Scientist: The target is an ABC transporter from Thalassospira, possibly just one domain of it: MLVGVLSLACFAPAAFAHPHVWIDSQATMIFSEHKITSIRMVWIFDDMFSLTVMDQFDHNHDRRFFDQENDEVRDNAFVALADIGFLTYLRRNEEVVKVAGFHDFVADITDDGRVKYSFTLDLAEPVDPVADQIGLSVYDSEFFIDVGFAQKDPILFSGNDGLTCSYKMGEDDKHRIYFDMVSPQRADITCQ

The starting design is a 64-residue minibinder: MSESLYKFLLSDPTVRRELVREGAKELEEEGLSEKEAHFIASEIVSELYDEAKEEFMEEYEKRR

Here is the predicted structure of the unmutated complex.
Amino acid sequence: MLVGVLSLACFAPAAFAHPHVWIDSQATMIFSEHKITSIRMVWIFDDMFSLTVMDQFDHNHDRRFFDQENDEVRDNAFVALADIGFLTYLRRNEEVVKVAGFHDFVADITDDGRVKYSFTLDLAEPVDPVADQIGLSVYDSEFFIDVGFAQKDPILFSGNDGLTCSYKMGEDDKHRIYFDMVSPQRADITCQ
Amino acid sequence: MSESLYKFLLSDPTVRRELVREGAKELEEEGLSEKEAHFIASEIVSELYDEAKEEFMEEYEKRR
């Protein structure tokens, strides 16, 4: 079936791809013993993608994802992103630290009708933002999904007692995506 | 396009990535370079997604 769909589209004229799904993201850097060990992500999707998720998974149309519906969203829409690190690139001295897994996935619907995913990403190893340069980007390398950091409080810190942490937003021209056409946003995190 | 396929295309971003990968593989087998094949497959899937969105919205509006 999937191969047949692409064969039918082979006659389409060449065009530039552009994003079709938009995410506003917020990341909370979670510390244990003065190192970052996990990241709590909050993703709020655009209204169109939100309608499709609600249409598929909100079976009783009450604008909520109760336990079984939450599990369906997790298992049928979210878990496959593991193959691409849940769109998350944590760089320690410019090298990606792998995401080992996730926990505490919650799908919600905001008051204005947008789907929200909340989940915690487990890092494969702790990272030290005092000793190393730490950069966080959230992006789809195919730029089908455009991920932007939220305008208010895009980066938060939790469990960093004894450390003073801050971030600086910029564009990452060294890791351009979609055929080198797009520079993803990057938060450079420093602690002292 | 079947109704179930376009619903997955809209709601599961990995379906889109798989379609691009498969389409690019077919184009490479026809003689295109990896870069050309990937770009063209990406643009084709982008057009399929736009068509699927239009179909979804037409059906959604009928149900309101």

How does it sit?

Colleague: Every structure and outcome here is a computed prediction, and none is a measurement. Binder helix 1 meets target T52, D55 and Q56, while helix 2 reaches target A80, I84, E142 and F144. The long helix 3 runs from target F179 past H20 to M48 and L51.

Scientist: What happens with the binder mutations S42A and R63W?

Colleague: They are predicted to diminish binding, so both are dropped. In helix 3, S42 only grazes the target, while R63 forms a salt bridge with target D55. Losing that charge pair may matter, but the mutant cannot be placed reliably and neither mutation is isolated.

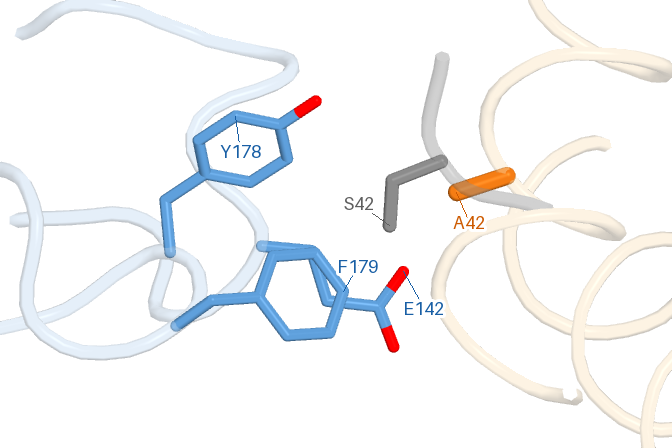
S42A beside target E142, Y178 and F179, with the old side chain gray, the new one orange and target residues blue. Each close-up shows one of several predicted models, with close polar atoms joined by dashes; the discussion ignores those that don't recur across predictions.

Scientist: And S42R alone?

Colleague: Predicted binding is about unchanged, and the parent sequence stays. Arginine hydrogen-bonds to the backbone of target E142 and F143 and lies against F144 and Y178. Binder S46 loses its packing with target H20, which may offset the gain.

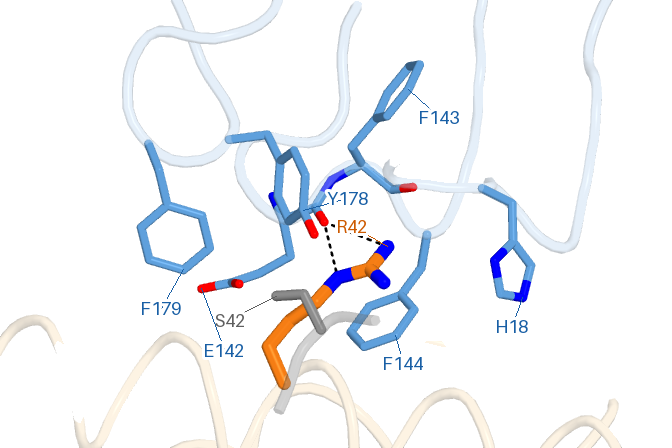
S42R with target E142, F143, F144 and Y178.

Scientist: What about T14S with K53A?

Colleague: This step is computed to be neutral and is not kept. Position 14, in helix 2, loses contact with target A80, and position 53, in helix 3, nearly lets go of target M48. Neither contact seems essential here.

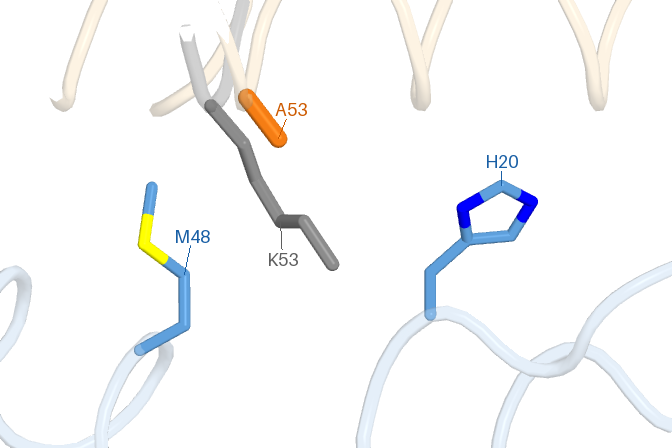
K53A near target H20 and M48.

Scientist: How do F8K and R16I fare?

Colleague: They are computed to be favorable and enter the parent sequence. In helix 1, F8 brushes target Q56, whereas lysine has no lasting contact. In helix 2, isoleucine replaces arginine against target F144. A nonpolar side chain plausibly suits that ring, though either mutation could be responsible.

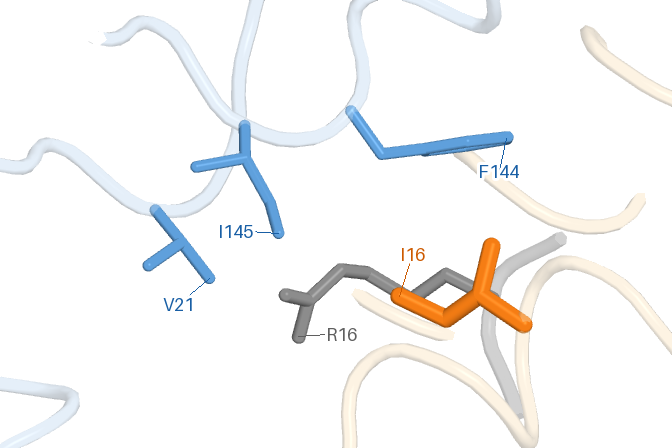
R16I beside target V21, F144 and I145.

Scientist: What does E43I do?

Colleague: It leaves predicted binding much the same, so E43 stays. This helix 3 position trades a hydrogen bond to target Y178 for nonpolar contact with target A14, apparently an even exchange.

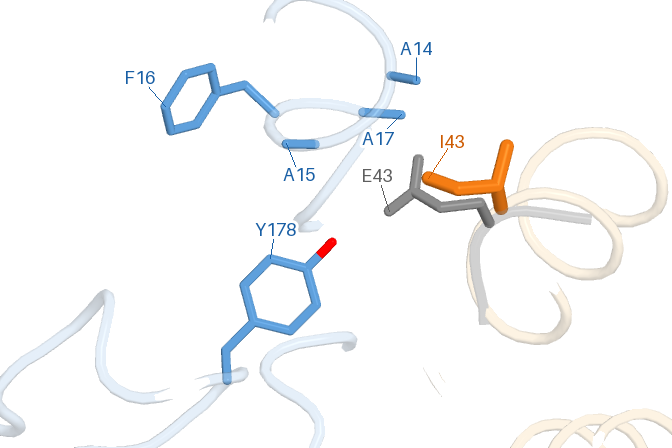
E43I with target A14, F16 and Y178.

Scientist: And S42Y together with E43Q?

Colleague: The pair is computed to be neutral and is set aside. Tyrosine hydrogen-bonds to the target F143 backbone and rests on Y178. However, binder Q43 lacks glutamate's bond to target Y178, and binder K35 leaves target F179, so gains and losses may cancel.

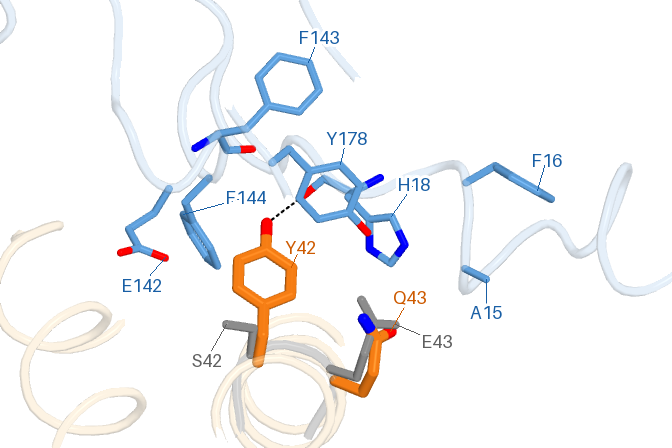
S42Y and E43Q near target F143 and Y178.

Scientist: What comes of K35F, H38R and D50N?

Colleague: No clear change is predicted, and the parent sequence stands. Along helix 3, positions 35 and 38 still touch target F179, R38 replaces a hydrogen bond to target E142 with a salt bridge, and N50 keeps the bond to target H20. Binder S46 adds a hydrogen bond to target H18, but the partners are largely the same.

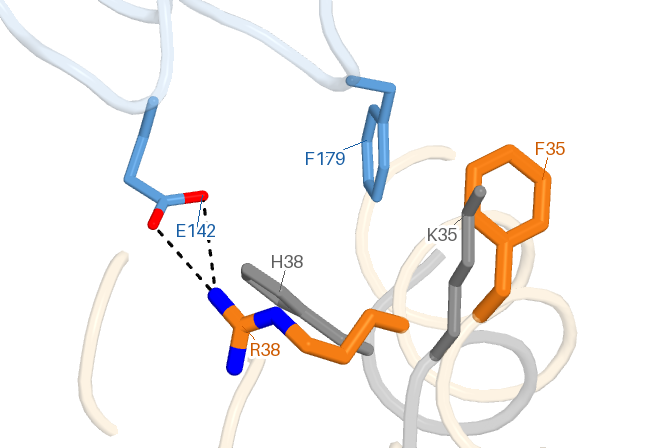
H38R and K35F beside target E142 and F179.

Scientist: How about H38Q with F56E?

Colleague: That step is computed to be unfavorable and is discarded. In helix 3, H38 engages target E142 and F179, and F56 nestles among target M48, L51, T52 and D55. Glutamate probably suits that partly greasy, acidic patch poorly, but the mutant has no dependable placement, and H38Q may contribute.

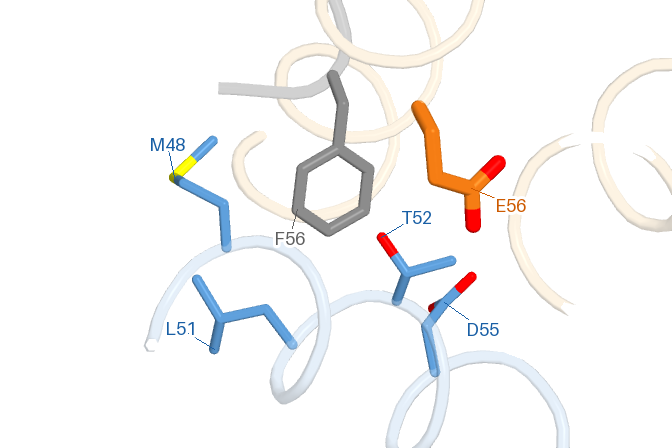
F56E with target M48, L51, T52 and D55.

Scientist: What of S42Y, L48I and D50L?

Colleague: Predicted binding holds level, so none is retained. Binder Y42 hydrogen-bonds to the target backbone from E142 to F144, while binder K35 again leaves target F179. Binder L50 touches target H20 but cannot hydrogen-bond as aspartate does, perhaps another offset. Binder position 48 has no stable contact either way.

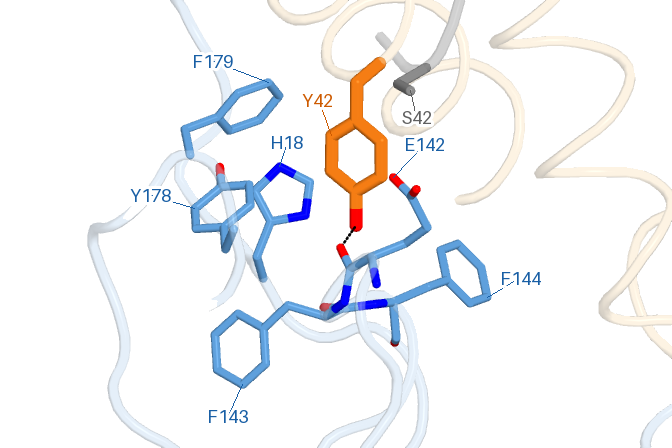
S42Y among target H18, E142, F143, F144 and Y178.

Scientist: And V20E plus D50E?

Colleague: They are computed to make little difference and are left behind. In helix 2, V20 lies against target F144, whereas glutamate sits near the like charge of target E142. Binder E50 keeps the bond to target H20 and adds packing with it and target F16, possibly compensating.

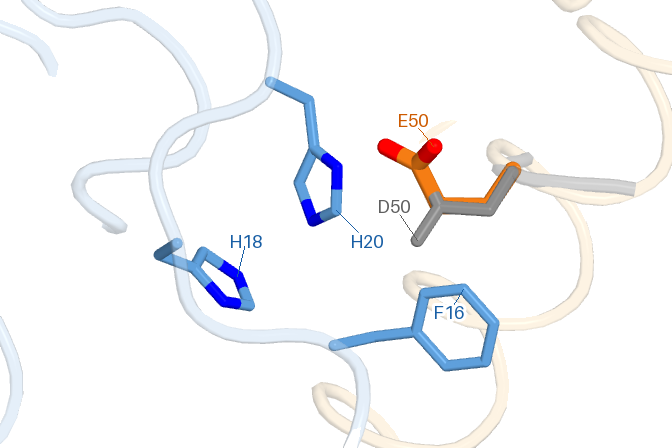
D50E near target F16, H18 and H20.

Scientist: What does I16F give?

Colleague: It is predicted to boost binding and joins the parent sequence. Binder F16 keeps contact with target F144 and also reaches H18, while binder P13 gains contact with target F144. This mutation is isolated, and the larger aromatic side chain probably fills the space by those rings better.

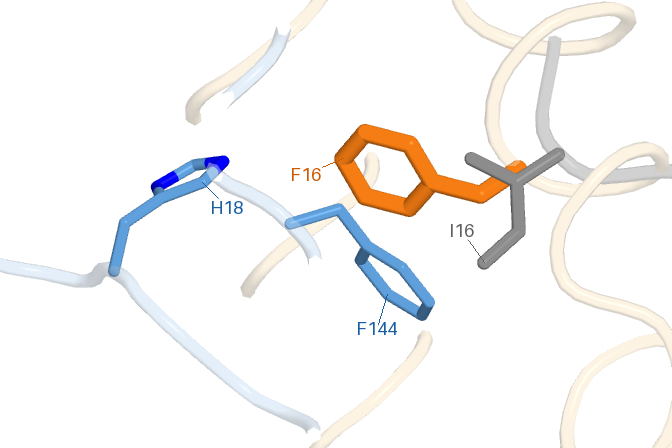
I16F beside target H18 and F144.

Scientist: What if T14S and S42R now come together?

Colleague: They are predicted to boost binding greatly, and both carry forward. Binder S42 bonds only to target H18, whereas arginine hydrogen-bonds to the backbone of H18, E142 and F143 and leans on Y178. Binder S14 keeps target A80 but loses L81, and binder D12 gains target N76. Both mutations appear in earlier neutral steps, so the benefit may depend on their pairing or on the intervening changes, such as binder F16.

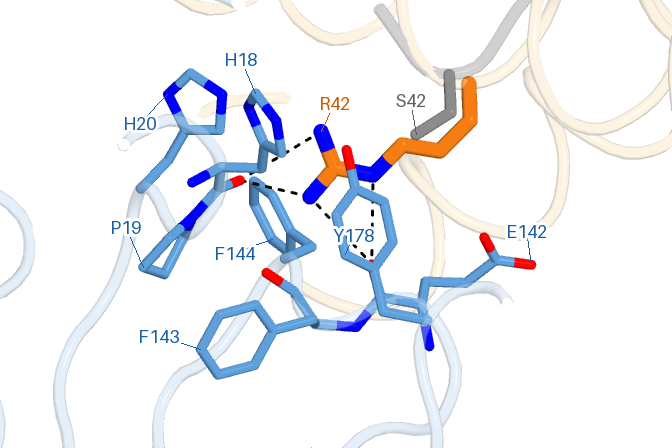
S42R with target H18, E142, F143 and Y178.

Scientist: How do D12Y, F39Y and F56Y turn out?

Colleague: They are computed to be strongly unfavorable, so the parent sequence stays. Binder Y12, in a loop, adds target Q56 and F57 to its contacts. In helix 3, Y39 adds target P13, and Y56 adds a hydrogen bond to target D55. Binder S14 loses target A80, but the contacts do not explain so large a drop.

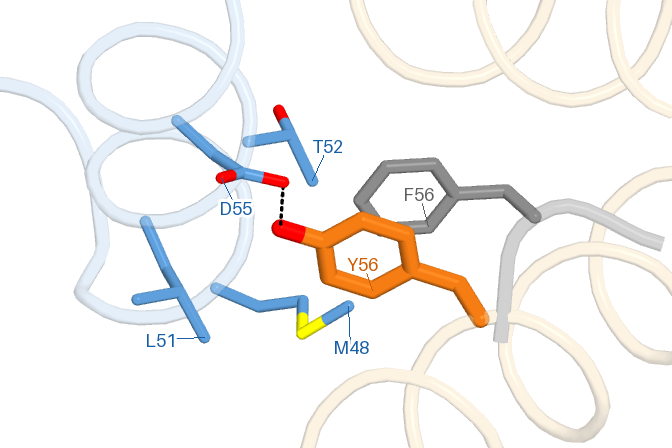
F56Y among target M48, L51, T52 and D55.

Scientist: And R42S with Y49F?

Colleague: This step is predicted to diminish binding and is not adopted. Serine bonds to target H18 but gives up E142, F143 and Y178. Binder F49, also in helix 3, rests on target H20 and F144 just as tyrosine does, so losing arginine is the likelier cause, though it is not isolated.

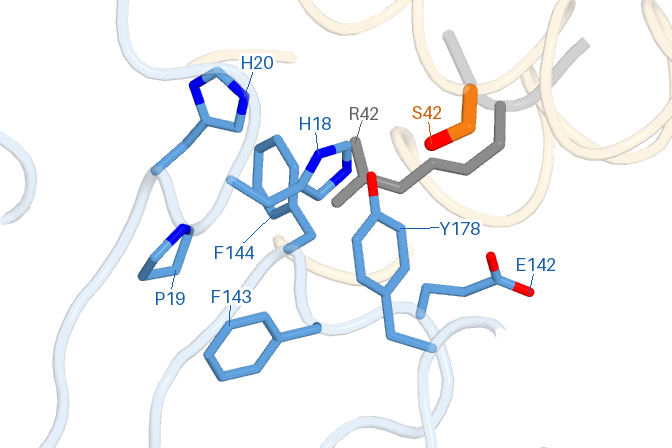
R42S near target H18, E142, F143 and Y178.

Scientist: What about S11T, R17P and E43Q?

Colleague: Together they are computed to be favorable and pass into the parent sequence. In helix 1, T11 keeps serine's hydrogen bond to target Q56 and adds packing against T52, V53, Q56 and F57, plausibly through its extra methyl group. In helix 2, P17 loses arginine's bond to target S141 and most contact with I84. Binder Q43 preserves the bond to target Y178. Threonine is an appealing explanation, but the credit belongs to the set.

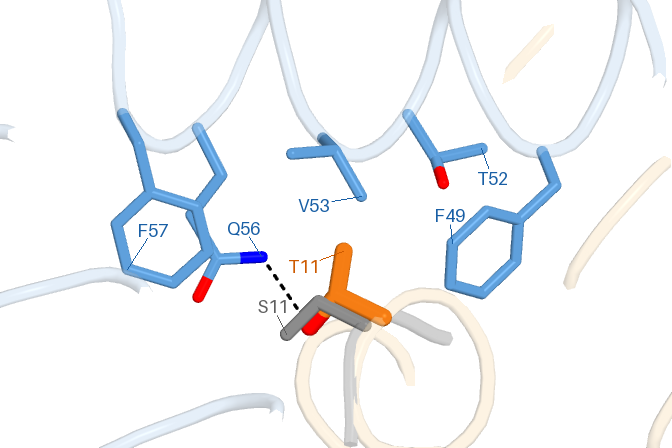
S11T beside target T52, V53, Q56 and F57.

Scientist: What do R21K and E51I do?

Colleague: Predicted binding hardly moves, and neither is kept. These positions, in helices 2 and 3, make no persistent target contact before or after, although binder T11 loses its contact with target F57.

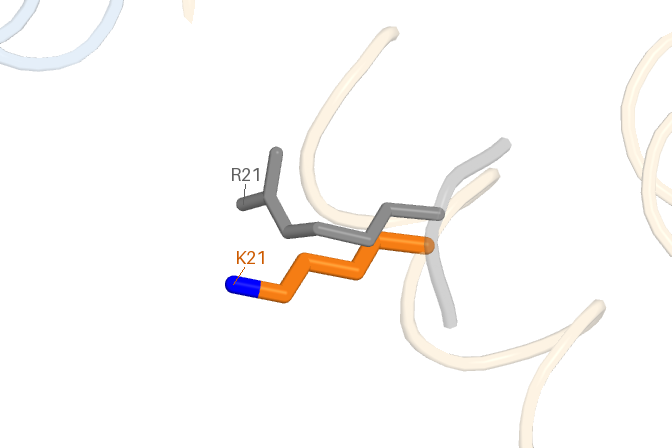
R21K, with no target residue near enough to draw.

Scientist: Which design is best overall?

Colleague: The one carrying F8K, S11T, T14S, R16F, R17P, S42R and E43Q, which has a confidently modelled interface and is predicted to bind far better than the start: MSESLYKKLLTDPSVFPELVREGAKELEEEGLSEKEAHFIARQIVSELYDEAKEEFMEEYEKRR

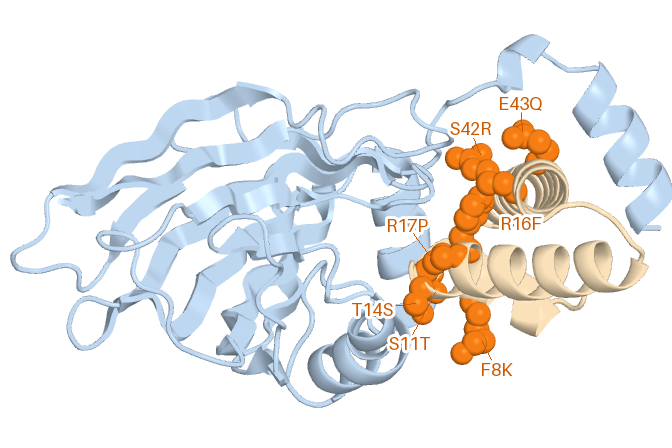
The whole final complex, with the target pale blue, the binder pale orange and side chains that differ from the start as orange spheres.

Scientist: So what does this target want from a binder?

Colleague: The predictions favor an aromatic residue at binder position 16 against target F144 and, in that setting and alongside S14, arginine at 42 reaching the target backbone at E142 and F143. They also favor the set containing T11, a small side chain that both packs and hydrogen-bonds at target Q56.

Helix 3 supplies much of the remaining interface. Binder H38 and F39 lay rings on target F179, binder S46 and D50 hydrogen-bond to target H20, and binder Y49 covers target H20 and F144. Hydrophobic binder F56, M57 and Y60 cover target M48 and L51, and binder R63 pairs with target D55.

The predictions argue against the combinations that put glutamate at binder position 56, place tyrosines at 12, 39 and 56, or remove arginine from 42 or 63. Extra contacts alone often bring no predicted gain, and a mutation that is neutral in one parent sequence can be worth revisiting in another.